The target was spermine/spermidine acetyltransferase from Carnobacterium, a member of an enzyme family that acetylates polyamines.

Target sequence: MKTEIRRVTKENWREIVQLKVAKGQENFIESNAESLLEAVFEGEDWVPVGLYSENQLVGFAMYGCYDSTNRSIWLDRFMIGEANQSHGLGKLFLEKICQYLPTEYELKQILLSFYPENQNARKFYEAYGFITTTKVDENGEEIYYLDVSH

Starting design, a 72-residue minibinder: RVPISDASDDDIEEAARRSPDMLAEFDSLEEFVAALPEILAIVKADPHFRRRLAEARRRGLGRVPRRRKAAV

Predicted complex (target, then binder):
Amino acid sequence: MKTEIRRVTKENWREIVQLKVAKGQENFIESNAESLLEAVFEGEDWVPVGLYSENQLVGFAMYGCYDSTNRSIWLDRFMIGEANQSHGLGKLFLEKICQYLPTEYELKQILLSFYPENQNARKFYEAYGFITTTKVDENGEEIYYLDVSH
Amino acid sequence: RVPISDASDDDIEEAARRSPDMLAEFDSLEEFVAALPEILAIVKADPHFRRRLAEARRRGLGRVPRRRKAAV
Repeated sequence: MKTEIRRVTKENWREIVQLKVAKGQENFIESNAESLLEAVFEGEDWVPVGLYSENQLVGFAMYGCYDSTNRSIWLDRFMIGEANQSHGLGKLFLEKICQYLPTEYELKQILLSFYPENQNARKFYEAYGFITTTKVDENGEEIYYLDVSH
Repeated sequence: RVPISDASDDDIEEAARRSPDMLAEFDSLEEFVAALPEILAIVKADPHFRRRLAEARRRGLGRVPRRRKAAV
């Protein structure tokens, strides 16, 4: 299976904004359209990317807010489109992202967060190896980290 | 920093000019600026965004709070 991470461009942004999460997941993550606007307006060096399997757009991710002092970066958005879910693509692309980011940044940790009630995200990230920091952000989301230093 | 719900055409152009990494992935500033109003219209029409905005306004918040999470 050929997988790729591609930047958002003039050629793919329309398809990316049309990619939707499964019904019922909308309360756990912003739409891809909103995420793209946040990358433009928020100024945290957010990098939105499309996730491609066999040359087809299947997901979206966004990372940024790199901290060179702590050598950490946030995985701020991660989604697989509804039609492509339940095929193991989530684990595949999470692995690809977590292997890719240390090649682009000097990193010790990848950070993410999710609402406590998002038990699927908790199970998914814990199974991959993310560990709770025991802290919550201003929205009550639990903060997790993955050690990628060695 | 301007909330997405309140962004004007001038706010959009300013944001585009301050986003050089994304600008580099488009052929020109003109094409990048042309995409952003379409994306903004999609966000404003989204019933889930509109619900979050209404809730934020009922709480007296100046904007919709950001979330960081996954859906897989």

The site included a helical surface bearing the target's Trp13, Leu37, Val40 and Phe41, which faced the binder's helices, and a strand region around the target's Asp76 and Phe78, which received the binder's tail. All structures and binding effects described here were computed, not measured in a laboratory. Each step made substitutions in the current lead, the best binder up to that point.

In step 1, the binder with p.Asp11Met and p.Ala15Asp was predicted to underperform the current lead by a wide margin. In the first helix, Ala15 had rested against the target's Val40 and Phe41, while Asp11 had grazed Phe41. Neither replacement kept a steady contact, and the binder's Arg1 and Ser19 also lost their partners. A carboxylate probably suited this nonpolar patch poorly, although neither substitution was tested alone.

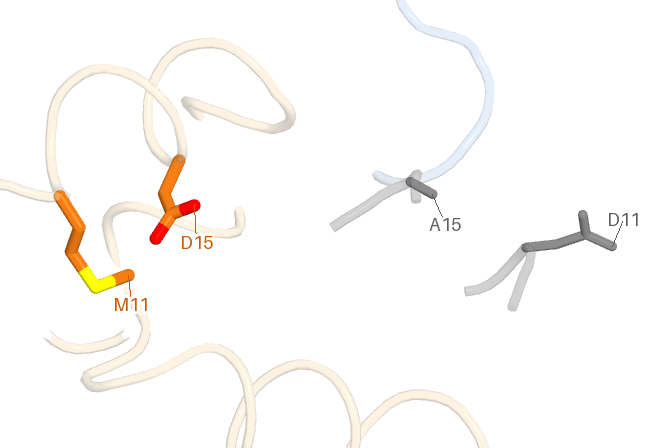
The p.Ala15Asp and p.Asp11Met sites, with the old binder overlaid on the new pose, old side chains gray and new ones orange; no target residue, blue in other close-ups, is near enough to appear. Here and below, any dashes link polar atoms that lie close in one sampled model; the text counts only contacts that most of the models share.

As a result of p.Ser19Leu and p.Arg67Tyr, both in loops, predicted affinity decreased in step 2. Leu19 traded serine's hydrogen bond to the backbone of the target's Val40 for packing. Tyr67 added packing against the target's Phe28 and Ile29 but lost the hydrogen bond to the Glu26 backbone, and removed a positive charge near Glu30. Either loss of polar bonding could have outweighed the extra packing.

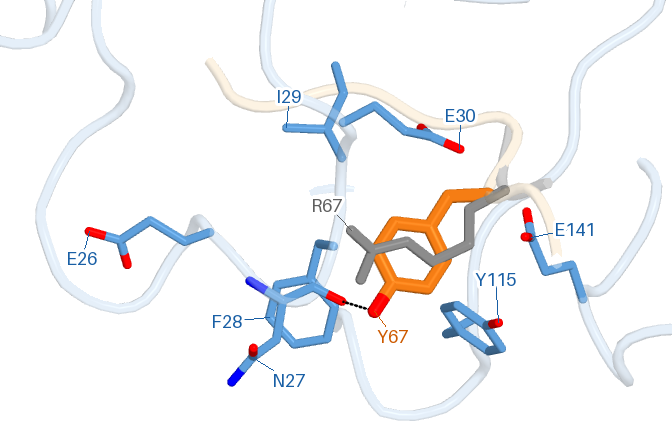
The p.Arg67Tyr site with target residues Glu26 to Glu30, Tyr115 and Glu141.

In step 3, modelled binding under p.Asp21Glu was preserved. Asp21, in the second helix, had lain near the like charge of the target's Asp45, whereas the longer glutamate brushed the target's Arg7 and Val47. Relieving that apparent repulsion brought no clear benefit, and the lead was unchanged.

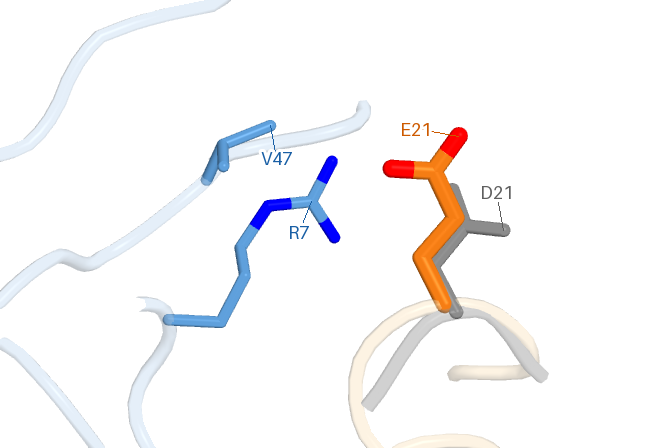
The p.Asp21Glu site with the target's Arg7 and Val47.

The computed outcome of p.Ile39Gln, in step 4, was a large loss of binding. From the third helix, Ile39 had packed against the target's Trp13, Ala33 and Leu37; glutamine no longer touched Ala33. Burying a polar amide among these hydrophobic groups was probably costly, despite new contacts elsewhere.

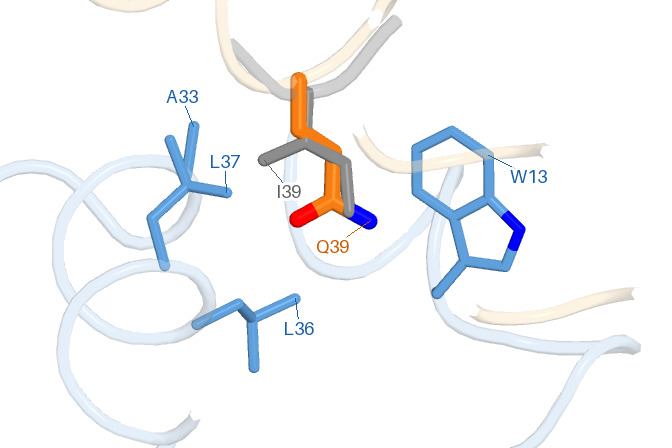
The p.Ile39Gln site with the target's Trp13, Ala33, Leu36 and Leu37.

The binder with p.Leu36Tyr and p.Val43Ala was predicted to underperform the current lead in step 5. Within the third helix, the bulkier Tyr36 left the target's Val40 for Leu37 and Phe41. The smaller Ala43 kept the target's Ala33 and Glu34 but no longer reached Leu37. The binder's Arg52 also lost its salt bridge to the target's Glu30. Either size change may have spoiled the fit.

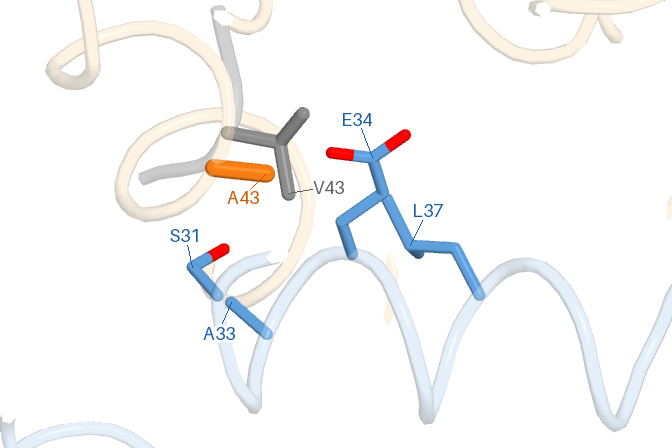
The p.Val43Ala site with the target's Ser31, Ala33, Glu34 and Leu37.

With p.Phe26Trp and p.Ala70Leu in step 6, predicted affinity held. The loop residue Trp26 covered the target's Thr9, Lys10 and Trp13, as phenylalanine had. In the tail strand, Leu70 still met the target's Phe78 and Tyr125, but its backbone hydrogen bond to Asn118 was gone. The added bulk seemed tolerated, though the pair was not kept.

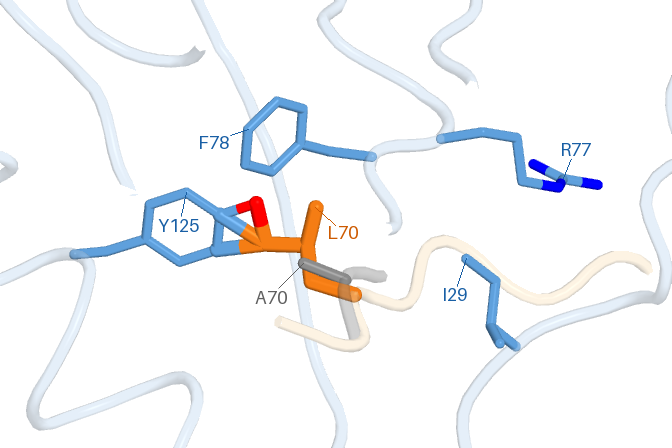
The p.Ala70Leu site with the target's Ile29, Arg77, Phe78 and Tyr125.

In step 7, modelled binding under p.Arg1Gln and p.Glu25Gly was improved. At the amino terminus, Gln1 replaced a salt bridge to the target's Glu42 with a hydrogen bond to that residue's backbone. In the second helix, Gly25 gave up packing on the target's Arg7 and Thr9 and formed a backbone hydrogen bond with Lys10. The new bonds may have helped, but their effects could not be separated. Both substitutions entered the current lead.

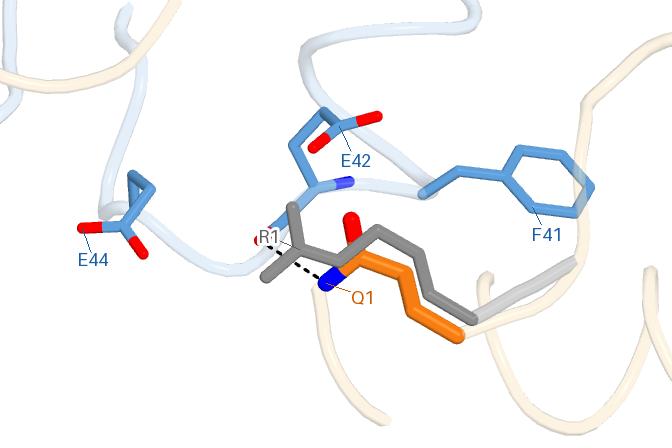
The p.Arg1Gln site with the target's Phe41, Glu42 and Glu44.

The computed outcome of p.Leu23Ala, in step 8, was a gain in binding, and it was carried forward. Neither residue at this second-helix position had a steady target contact. The binder's distant Arg68 regained a backbone hydrogen bond to the target's Ser113, but local contacts did not explain the gain.

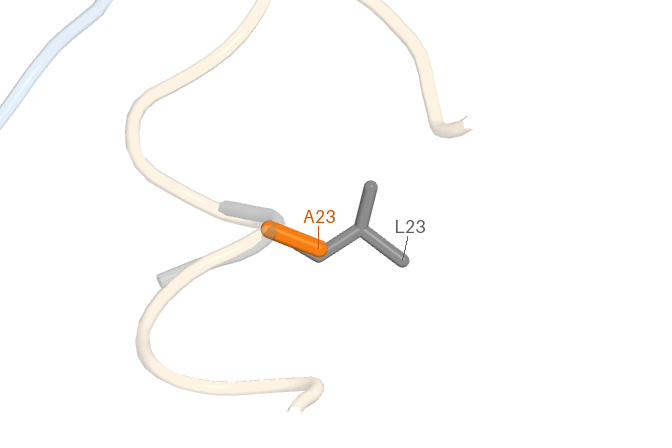
The p.Leu23Ala site, with no target residue near enough to draw.

In step 9, the binder with p.Phe49Leu was predicted to fall far short of the current lead. Phe49, in the fourth helix, had lain against the target's Glu34, which leucine only skimmed. The binder's Arg63 and Arg66 also lost contacts with the target's Glu42 and Glu38, respectively. The broad aromatic ring may have helped position this part of the binder.

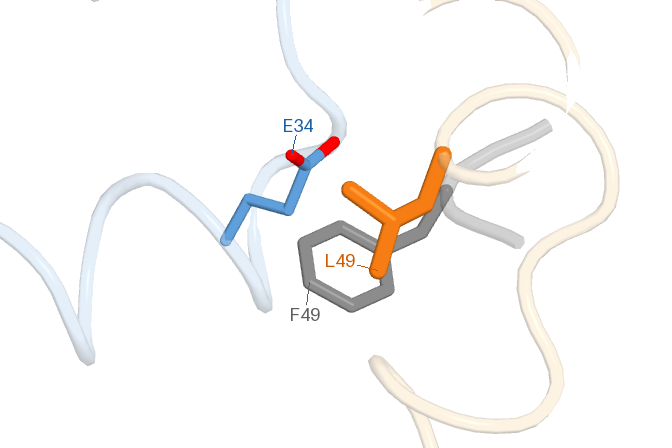
The p.Phe49Leu site with the target's Glu34.

As a result of p.Leu40Asp and p.Asp46Ser, predicted affinity dropped sharply in step 10. Asp40, in the third helix, still touched the target's Leu37, but put a charge where two leucines had met. Ser46, in the following loop, lost a marginal contact with the target's Ser31. The charge beside a hydrophobic surface was the likelier cause, though it was not isolated.

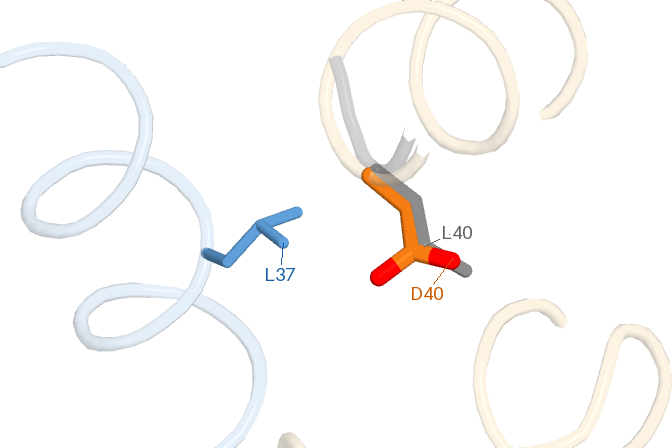
The p.Leu40Asp site with the target's Leu37.

Modelled binding under p.Arg63Gln was preserved in step 11. This loop arginine had formed a salt bridge with the target's Glu42, while glutamine found no lasting partner. The bridge appeared dispensable, perhaps because water competed for both charges. The lead retained arginine.

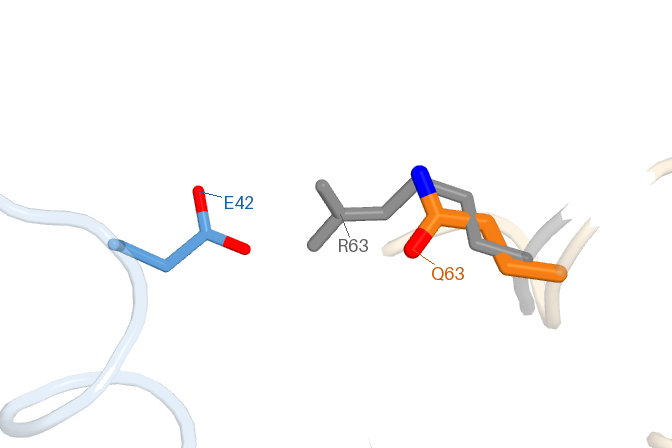
The p.Arg63Gln site with the target's Glu42.

In step 12, the computed outcome of p.Pro37Lys was a gain in binding, and it joined the current lead. Neither residue made steady contact with the target, so the interface offered no explanation. Proline lacks the amide hydrogen used in helical bonding, and replacing it may have steadied the third helix.

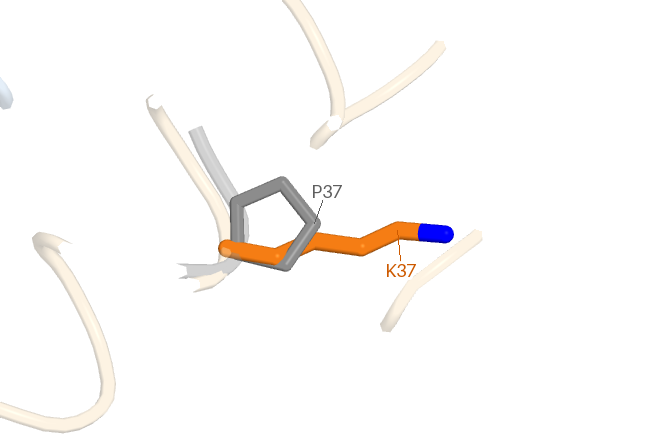
The p.Pro37Lys site, with no target residue near enough to draw.

The binder with p.Gly25Glu, a reversion, was predicted to match the current lead in step 13. Glutamate recovered its packing on the target's Arg7 and Thr9 while keeping the backbone bond to Lys10. That bond evidently did not require glycine, although Gly25 stayed in the lead.

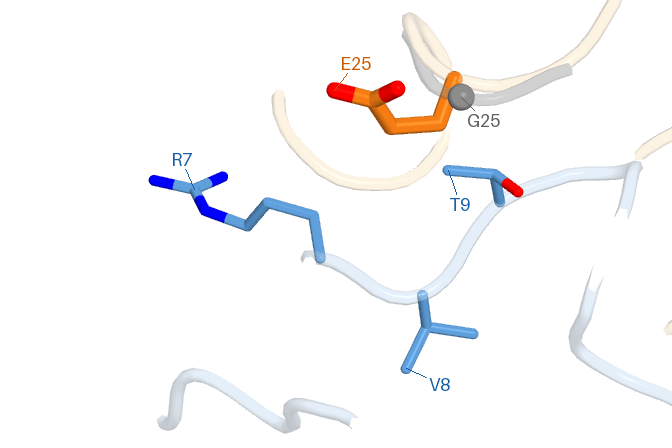
The p.Gly25Glu site with the target's Arg7, Val8 and Thr9.

With p.Val43Met in step 14, predicted affinity held. Methionine lost the target's Ala33 but kept Glu34 and Leu37, while some tail contacts lapsed. Unlike alanine in step 5, it still reached Leu37, which may explain the tolerance. The lead kept valine.

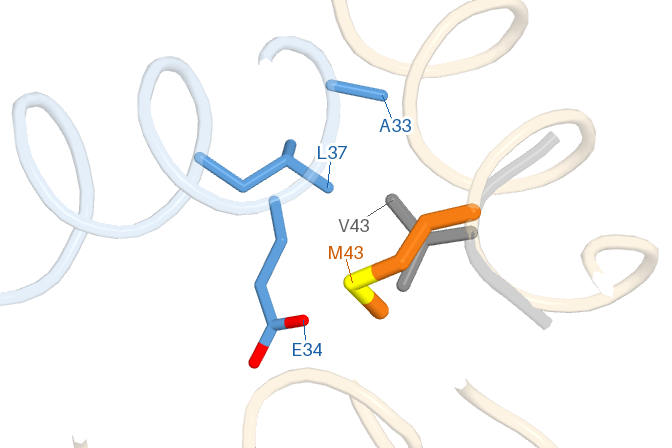
The p.Val43Met site with the target's Ala33, Glu34 and Leu37.

In step 15, modelled binding under p.Lys69Gln was preserved. In the tail strand, Lys69 had packed against the target's Phe28, Ile29, Phe114 and Tyr115 and paired with the Asp76 backbone. Glutamine instead lay against the target's Arg77 and hydrogen-bonded to Tyr125 and the Leu75 backbone. These bonds may have offset the losses, including some at the binder's Ala70 and Ala71. It was not adopted.

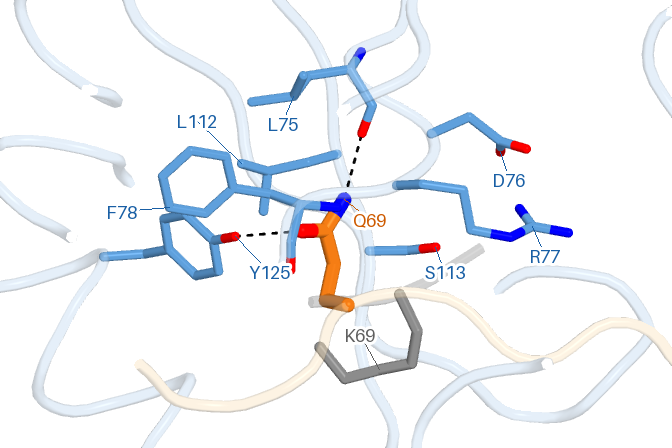
The p.Lys69Gln site with the target's Leu75 to Phe78, Leu112, Ser113 and Tyr125.

The computed outcome of p.Phe49Leu with p.Lys69Arg, in step 16, was a loss of binding. Leu49 again only grazed the target's Glu34. Arg69 shed lysine's packing and paired with the backbone of the target's Phe78 instead of Asp76, while the binder's residues 66 to 68 lost backbone bonds. Step 9 suggested that Leu49 could account for the decline, leaving arginine's own effect uncertain.

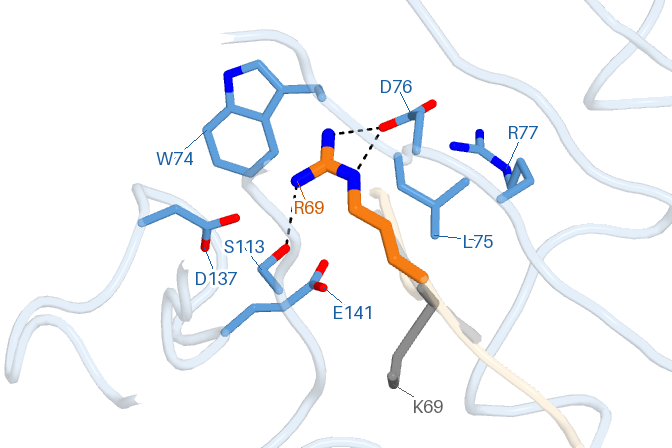
The p.Lys69Arg site with the target's Trp74 to Arg77, Ser113, Asp137 and Glu141.

The best design was therefore the lead from step 12, carrying p.Arg1Gln, p.Leu23Ala, p.Glu25Gly and p.Pro37Lys. It was predicted to bind far better than the start, with a confidently modelled interface.

Final sequence: QVPISDASDDDIEEAARRSPDMAAGFDSLEEFVAALKEILAIVKADPHFRRRLAEARRRGLGRVPRRRKAAV

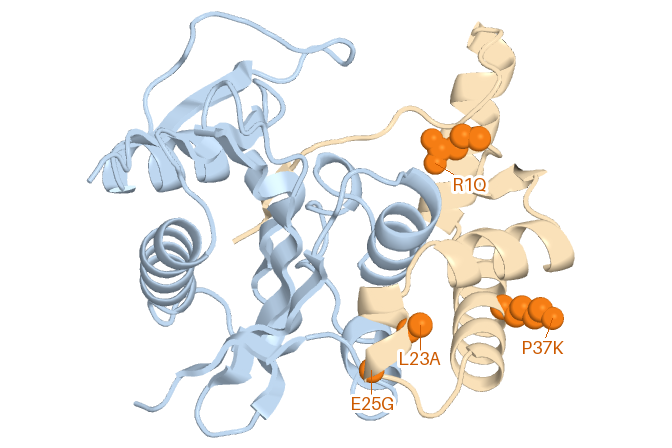
The final complex, with the target pale blue, the binder pale orange and side chains that differ from the start as orange spheres.

The predictions favored a hydrophobic binder face against the target's Trp13, Leu37, Val40 and Phe41. The clearest preferences were for isoleucine over glutamine at binder position 39 and phenylalanine over leucine at 49, beside the target's Glu34. Paired substitutions gave weaker support for a small nonpolar residue at 15, leucines at 36 and 40, and polar bonding from Ser19 and Arg67. Valine or methionine served at 43. The tail lay along the target's strand through backbone hydrogen bonds, tolerating some variation at 69 and 70, while the salt bridge from position 63 was optional. Away from the interface, Ala23 and Lys37 were preferred. Above all, the predictions argued against placing charged or polar side chains on the hydrophobic patch, or removing the ring at position 49.